The target is a YqgE/AlgH family protein from Flavobacteriales, or possibly one domain of it. Its binding site centres on the loop from P69 to T74, the hydrophobic side chains of L53, I75 and I122, and the acidic D52, D54 and E56.

Target sequence: MIYLKKGNLLISNYTLVNDLEFNRSVILLTRNDSEGSIGFVINKKSTYKICDLDNEYKDIEAKIYYGGPVSVDTIHFIHKKNSFVTGSEKITNKIYWGKDFNEIIKLIRQNKVEINDVKFFIGYSGWEHEQLERELDENSWLVLKKYNSNDIFKTQDELWKNKLISFGEKYKLWANSPENPNYN

The starting design, an 89-residue helical minibinder: MEYEKYLTPQERIAMGEALALIEAPEGIEVARRSGVITPAQKARLRQIVRILEAALRRLDRDTNPGDIQRDARRRARLMELIVRRLLGE

Structure prediction before any mutation:
């Protein structure tokens, strides 16, 4: 049984090739306890920026990522360690899960938080009690426990491919396949 | 949820219907990618957009909203944007 904890990355495996939500996804786990798990897909950009949400935010050009299909009317954010941000839950020594959207916007405007040190998501990915463990047993995810936090905040287009290949050369053919060309 | 008190019952229903459609395993976003969104689905989504636009116009009248009302606006606006994308707009 693979030991899971918050802060681990989940790399989608070939068994998810037909899962239009999670194929080629990299997920940051932010909660993993007896009630289940929560994570954000970190490598799927939306077409929206914070400035698209309201004229109030027209000065904030931060990109928004699709974190997952649950509660897509809700914006979440993660940020690097910063003493001005209040109420955040520590995920790792370098990654915090923020709570107060209005506060983080204010801090960015005040230059107390760098915009590139924050990542915004709409929605999240959720697993019920022991559901993620069953998906691991079905070989749906590879677990990456150590990584550079810059992979989270400065996500490159090839993140999924590069992380998948890091588990062995046997993944190289799959990693280089075209992404579902029949779906857009 | 505290933001819901800034939405009418009709608006809350529209938000919930949109969320349920998006959260379903195959999701309406998936159906749109395959090129199959039925006229009935499109009509329902357009009705949801109209309801959310009316909510946003009403919420925009307050020139000094508090944080909970701003949360309601963000949620309604985000849902409007997502549904419009499902409609291809």
């Amino acid at each position: 049984m693979i030991y899971l904890k918050k802060g681990n990355l989940l790399i989608s495996n070939y068994t998810l090739v037909n899962d239009l939500e999670f194929n080629r996804s990299v997920i940051l786990l932010t909660r993993n306890d007896s009630e289940g798990s929560i994570g954000f897909v970190i490598n799927k950009k939306s077409t929206y920026k914070i400035c698209d949400l309201d004229n109030e935010y027209k000065d904030i050009e931060a990109k928004i990522y699709y974190g997952g299909p649950v509660s897509v009317d809700t914006i979440h954010f993660i940020h690097k360690k910063n003493s001005f941000v209040t109420g955040s839950e520590k995920i790792t020594n370098k990654i915090y899960w923020g709570k107060d959207f209005n506060e983080i916007i204010k801090l960015i405007r005040q230059n107390k938080v760098e915009i590139n040190d924050v990542k915004f998501f709409i929605g999240y990915s959720g697993w019920e009690h022991e559901q993620l463990e069953r998906e691991l047993d079905e070989n749906s995810w590879l677990v990456l426990k150590k990584y550079n936090s810059n992979d989270i905040f400065k996500t490159q287009d090839e993140l999924w491919k590069n992380k998948l290949i890091s588990f062995g050369e046997k993944y190289k053919l799959w990693a280089n396949s075209p992404e579902n060309p029949n779906y857009n | 949820m505290e933001y819901e008190k800034y939405l009418t019952p009709q608006e809350r229903i529209a938000m919930g219907e949109a969320l349920a459609l998006i959260e379903a395993p195959e999701g309406i976003e998936v159906a749109r990618r395959s090129g199959v969104i039925t006229p009935a689905q499109k009509a329902r989504l357009r009705q949801i957009v109209r309801i959310l636009e009316a909510a946003l116009r009403r919420l925009d009248r307050d020139t000094n909203p508090g944080d909970i009302q701003r949360d309601a606006r963000r949620r309604a606006r985000l849902m409007e944007l997502i549904v419009r994308r499902l409609l291809g707009e």

All structures and outcomes here are computed, and none has been measured. Each candidate makes replacements in the binder and is compared with the baseline, the best design so far.

## E23V/V30A/S34T

Is E23V/V30A/S34T a predicted upgrade or downgrade for binding? A large downgrade, with no reliable pose. In the baseline, E23 on helix 2 rests against target V70 and hydrogen-bonds to the target backbone at S71, while V30 on helix 3 touches target L20. Valine's side chain cannot make that bond and alanine offers less surface, so either may contribute. Loop residue S34 has no stable contact to lose.

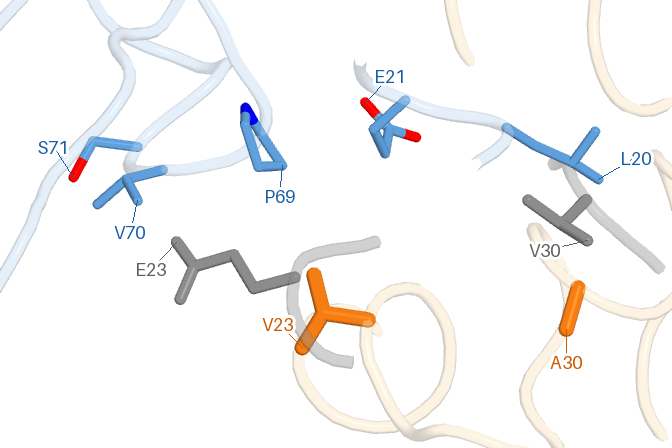
E23V and V30A laid onto the earlier pose near target L20, V70 and S71, with old side chains gray, new ones orange and target residues blue. Throughout, dashed lines are the polar contacts of just the one model drawn; the discussion ignores those that don't recur across predictions.

## R33Q/S34K/L78F

Would R33Q/S34K/L78F disrupt binding? Yes, severely in the prediction, which finds no dependable pose. Loop positions 33 and 34 make little contact in the baseline, but L78 on helix 5 nestles among target L53, D73, I75 and I122. A rigid phenyl ring may fit poorly there, though it is not tested alone.

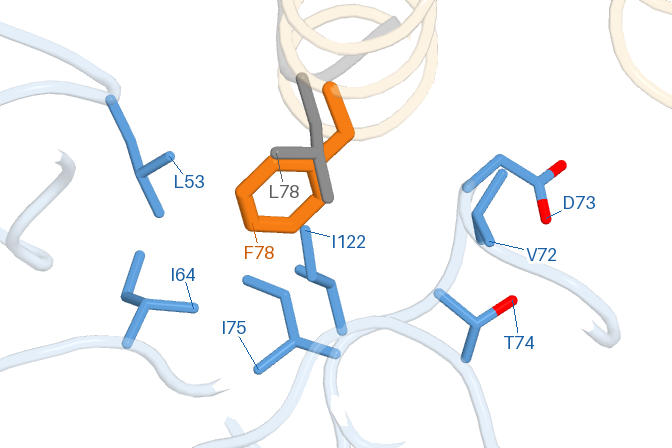
L78F among target L53, D73, I75 and I122.

## R77Q

What is R77Q likely to do to binding? Likely diminish it greatly. Both side chains lie against target L53 from helix 5, and binder R85 even gains a hydrogen bond to target T47, so the contacts do not explain the drop. Arginine's positive charge may suit the acidic neighbourhood.

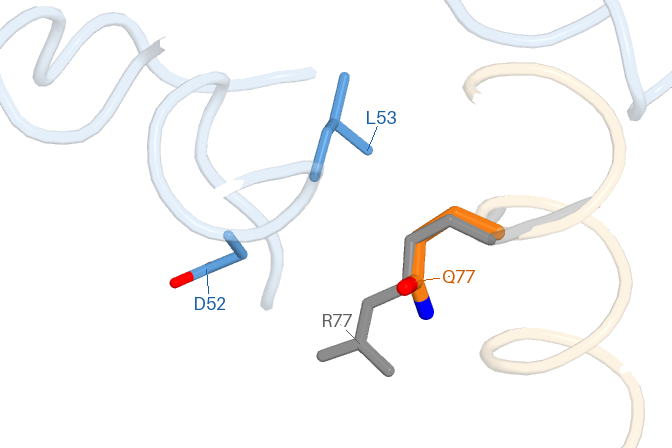
R77Q beside target D52 and L53.

## Y3F/S34M/L81F

Does Y3F/S34M/L81F gain or lose predicted affinity? It loses a great deal. Positions 3 and 34 contribute little contact before or after. On helix 5, F81 spreads across target Y48, D52 and L53 but lacks L81's backbone hydrogen bond to Y48. Binder R74 also loses its packing on target Y57 and its bond to target N102. The ring may gain local contact by unsettling the helix.

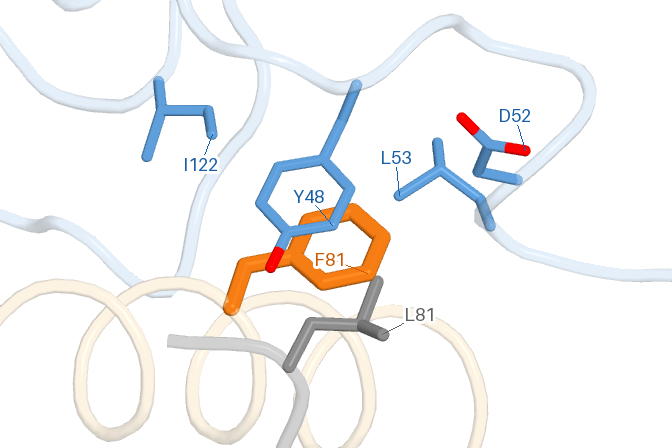
L81F beside target Y48, D52 and L53.

## I82E

Is I82E an upgrade or a downgrade in modelled binding? An upgrade. Near the end of helix 5, isoleucine touches target V72, whereas glutamate lies against target Y48 and Y66 and hydrogen-bonds to both. A carboxylate is a good partner for tyrosine hydroxyls, which probably explains the gain. This candidate becomes the baseline.

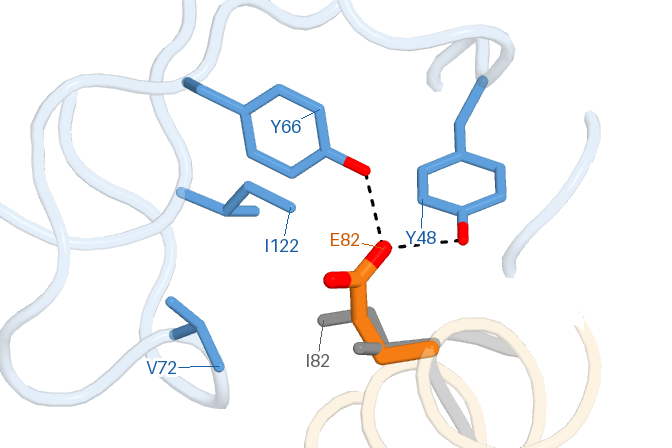
I82E among target Y48, Y66 and V72.

## E26G

Would E26G disrupt binding? No, predicted binding looks about the same. Neither residue at this loop position holds a lasting contact. Binder R73 gains a salt bridge to target E56 while binder M79 leaves target V72, with no clear net effect. The baseline keeps E26.

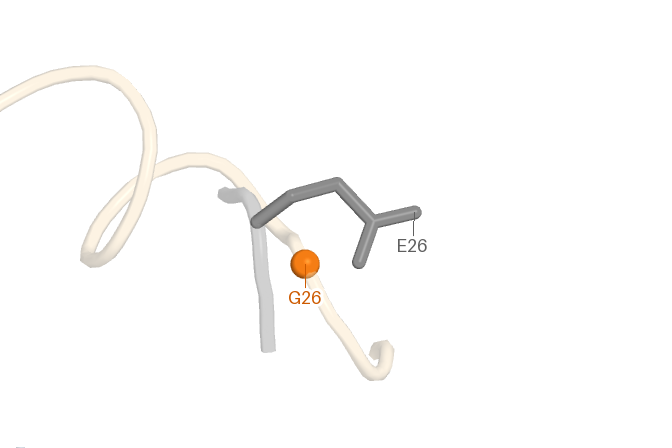
E26G, with no target residue close enough to draw.

## Q10E/R33Q

What is Q10E/R33Q likely to do to binding? Likely enhance it. Position 10 on helix 2 stays out of steady contact, and Q33 leans on target L20 just as R33 does in the baseline. The contacts offer no explanation, and neither replacement can take sole credit. Both join E82 in the new baseline.

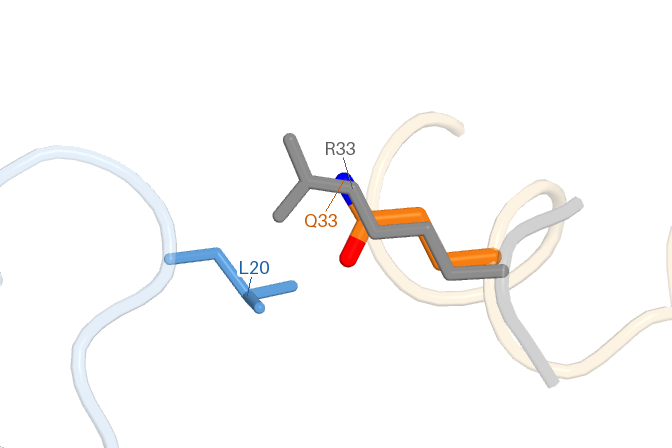
R33Q beside target L20.

## V30I/L81F/E82Q

Does V30I/L81F/E82Q gain or lose computed affinity? It loses heavily. Q82 settles on target V72, giving up glutamate's bonds to target Y48 and Y66. F81 again covers more surface but lacks the backbone bond to target Y48, and I30 loses valine's contact with target L20. Any of these losses could matter.

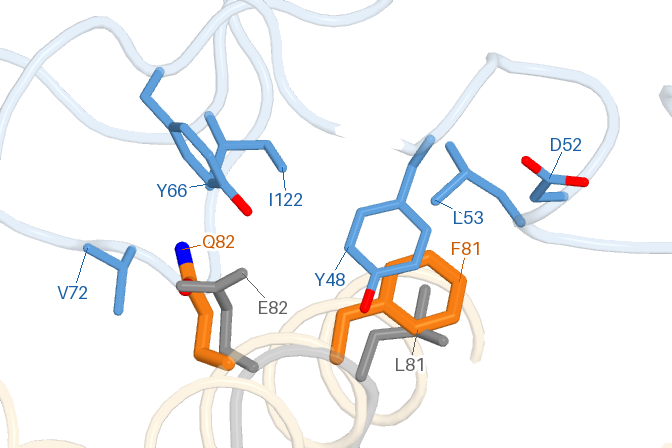
E82Q and L81F near target Y48, L53, Y66 and V72.

## D67Q/R74E/L78N

For predicted binding, is D67Q/R74E/L78N an upgrade or a downgrade? A steep downgrade, leaving no trustworthy pose. All three sit on helix 5. In the baseline, D67 hydrogen-bonds to target N102, and R74 bonds to target Y57 and N102 while lying against Y57 and F101. Glutamate reverses the charge and cannot donate those bonds, and asparagine puts a polar amide in L78's largely hydrophobic niche. Both are plausible causes.

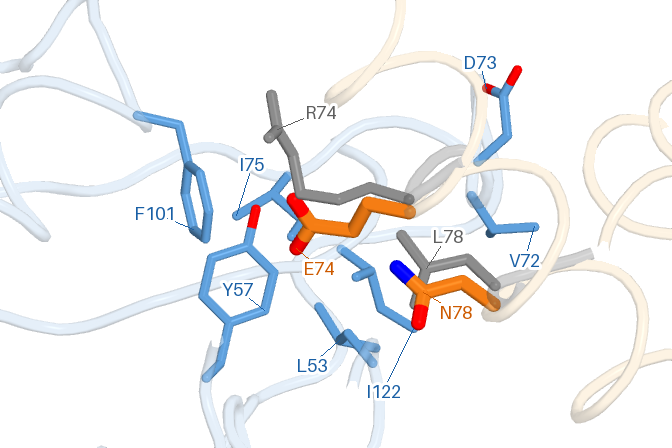
L78N and R74E laid onto the earlier pose near target L53, Y57, I75 and F101.

## E82I

Would E82I disrupt binding? Yes, it is predicted to weaken it. Isoleucine touches target Y48 and V72 but cannot keep glutamate's hydrogen bonds to target Y48 and Y66, and binder R85 loses its own bond to Y66. This supports the value of polar partners for the tyrosines in this baseline, which keeps E82.

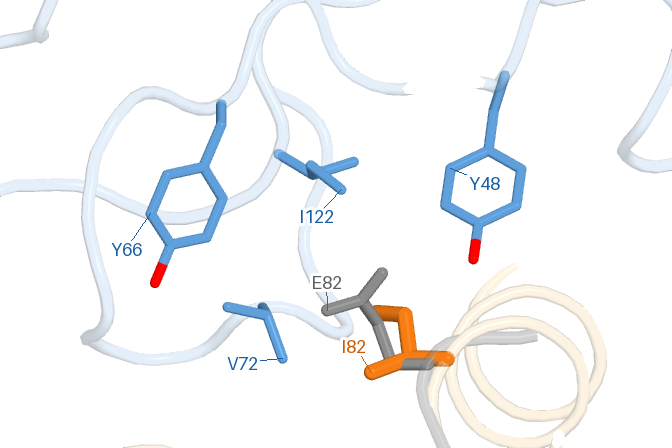
E82I among target Y48, Y66 and V72.

## Q69H/E82I

What is Q69H/E82I likely to do to binding? Likely diminish it. Position 69 on helix 5 has no stable contact as either residue. I82 rests on target V72, and the tyrosine bonds from binder positions 82 and 85 disappear again. The result resembles E82I alone, so histidine offers no evident rescue.

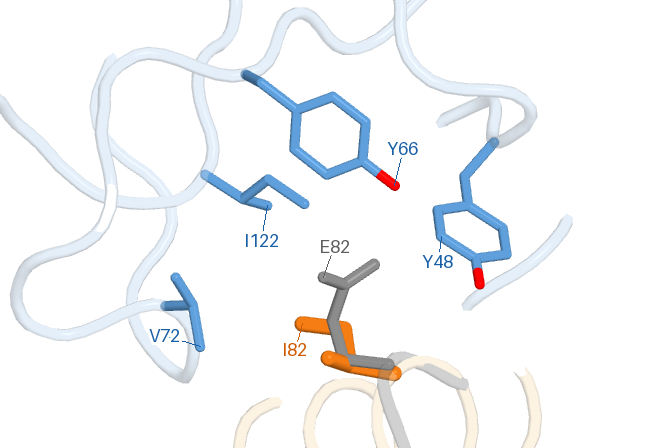
E82I with target Y48, Y66 and V72 around it.

## E29D/L78T/E82K

Does E29D/L78T/E82K gain or lose modelled affinity? It loses substantially, and the pose shifts. The smaller T78 still meets target I75 and I122 but no longer reaches L53. K82 trades the tyrosine bonds for a salt bridge to target E21 and contact with V72, while position 29 on helix 3 remains uninvolved. The new charge pair apparently cannot offset what is lost.

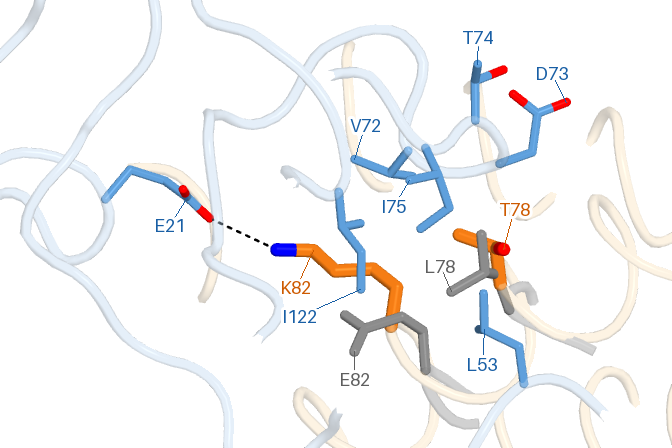
L78T and E82K near target E21, L53, V72 and I75.

## E26G/E82I/R85Y

Is E26G/E82I/R85Y an upgrade or a downgrade in expected binding? An upgrade. I82 returns to target V72, and Y85 on helix 5 only grazes target Y48 and Y66, losing arginine's bond to Y66. However, binder I28 on helix 3 now packs against target Y66 and V72 and forms a backbone hydrogen bond to target E21. G26 brushes target E21 and P69.

Glycine's flexibility may let this stretch settle closer once the polar bonds to Y66 are gone. Alone, E26G is neutral on an earlier baseline, E82I is unfavorable and R85Y is untested, so the credit belongs to the combination. All three enter the baseline.

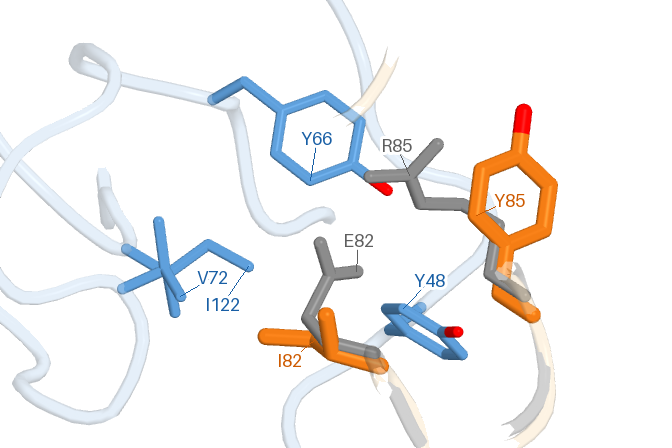
E82I and R85Y near target Y48, Y66 and V72.

## I28A/E29D/R74E

Would I28A/E29D/R74E disrupt binding? Yes, the predicted loss is large, and no credible pose emerges. Alanine is probably too short to reproduce I28's packing on target Y66 and V72. E29 bonds to target E21 through its backbone, which aspartate could in principle preserve. R74E again removes the arginine lying against target Y57 and F101, though its share of the loss is unknown.

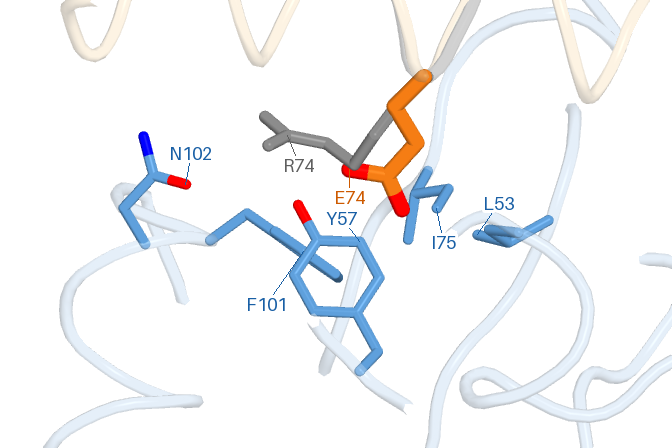
R74E laid onto the earlier pose near target Y57, F101 and N102.

## R70K/R77A/L81I

What is R70K/R77A/L81I likely to do to binding? Likely diminish it sharply. On helix 5, K70 keeps arginine's salt bridge to target E56. A77 scarcely reaches target L53 and loses R77's hydrogen bond to the target backbone at D52, while I81 touches target Y48 without L81's backbone bond. Given the R77Q result, losing R77 is a likely contributor.

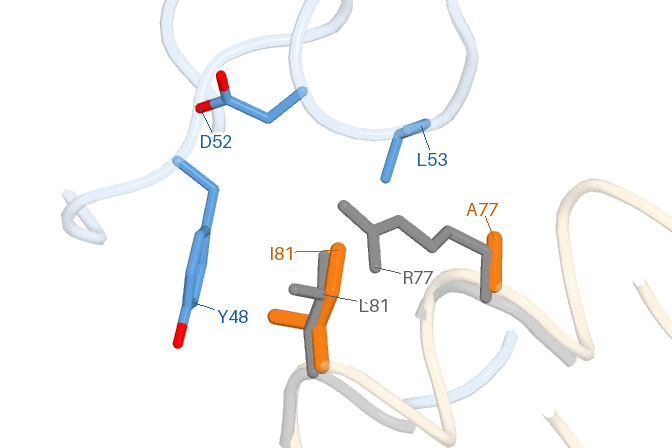
L81I and R77A beside target Y48, D52 and L53.

## What the target wants

The best design carries Q10E/E26G/R33Q/R85Y, with position 82 back at isoleucine. It has a confidently modelled interface and is predicted to bind far better than the start.

Its sequence: MEYEKYLTPEERIAMGEALALIEAPGGIEVARQSGVITPAQKARLRQIVRILEAALRRLDRDTNPGDIQRDARRRARLMELIVRYLLGE

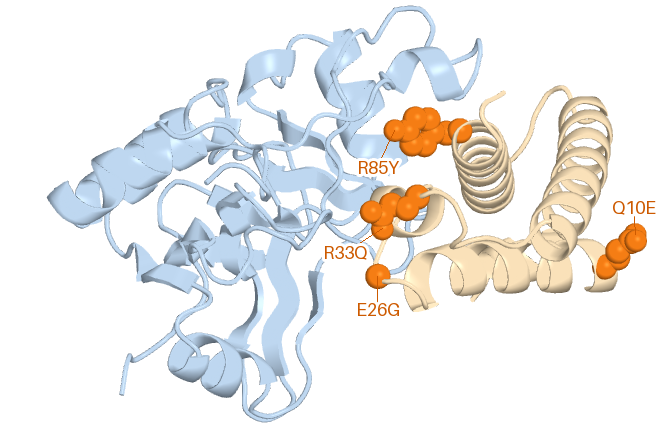
The final complex, with the target pale blue, the binder pale orange and side chains that differ from the start as orange spheres.

The predictions favor a helix 5 that combines leucines with arginines. Binder L78 sits among target L53, I75 and I122, and L81 meets target Y48. Binder R70 and R73 pair with target E56 and D54, R74 engages target Y57, F101 and N102, and R77 lies over target L53. The evidence is most direct for R77, the only one of these replaced alone.

Along the target's P69 to T74 loop, the favored design keeps hydrophobic M15, L19, I22 and M79, with E23 bonding to the target backbone. Around target Y66, two arrangements fare well: binder E82 bonding to the tyrosines or, better, G26, I82 and Y85 together, with I28 packing against the target.

The predictions argue against removing R77 and, less directly, against an acid at binder position 74, aromatic or small polar residues at 78, and phenylalanine or isoleucine at 81.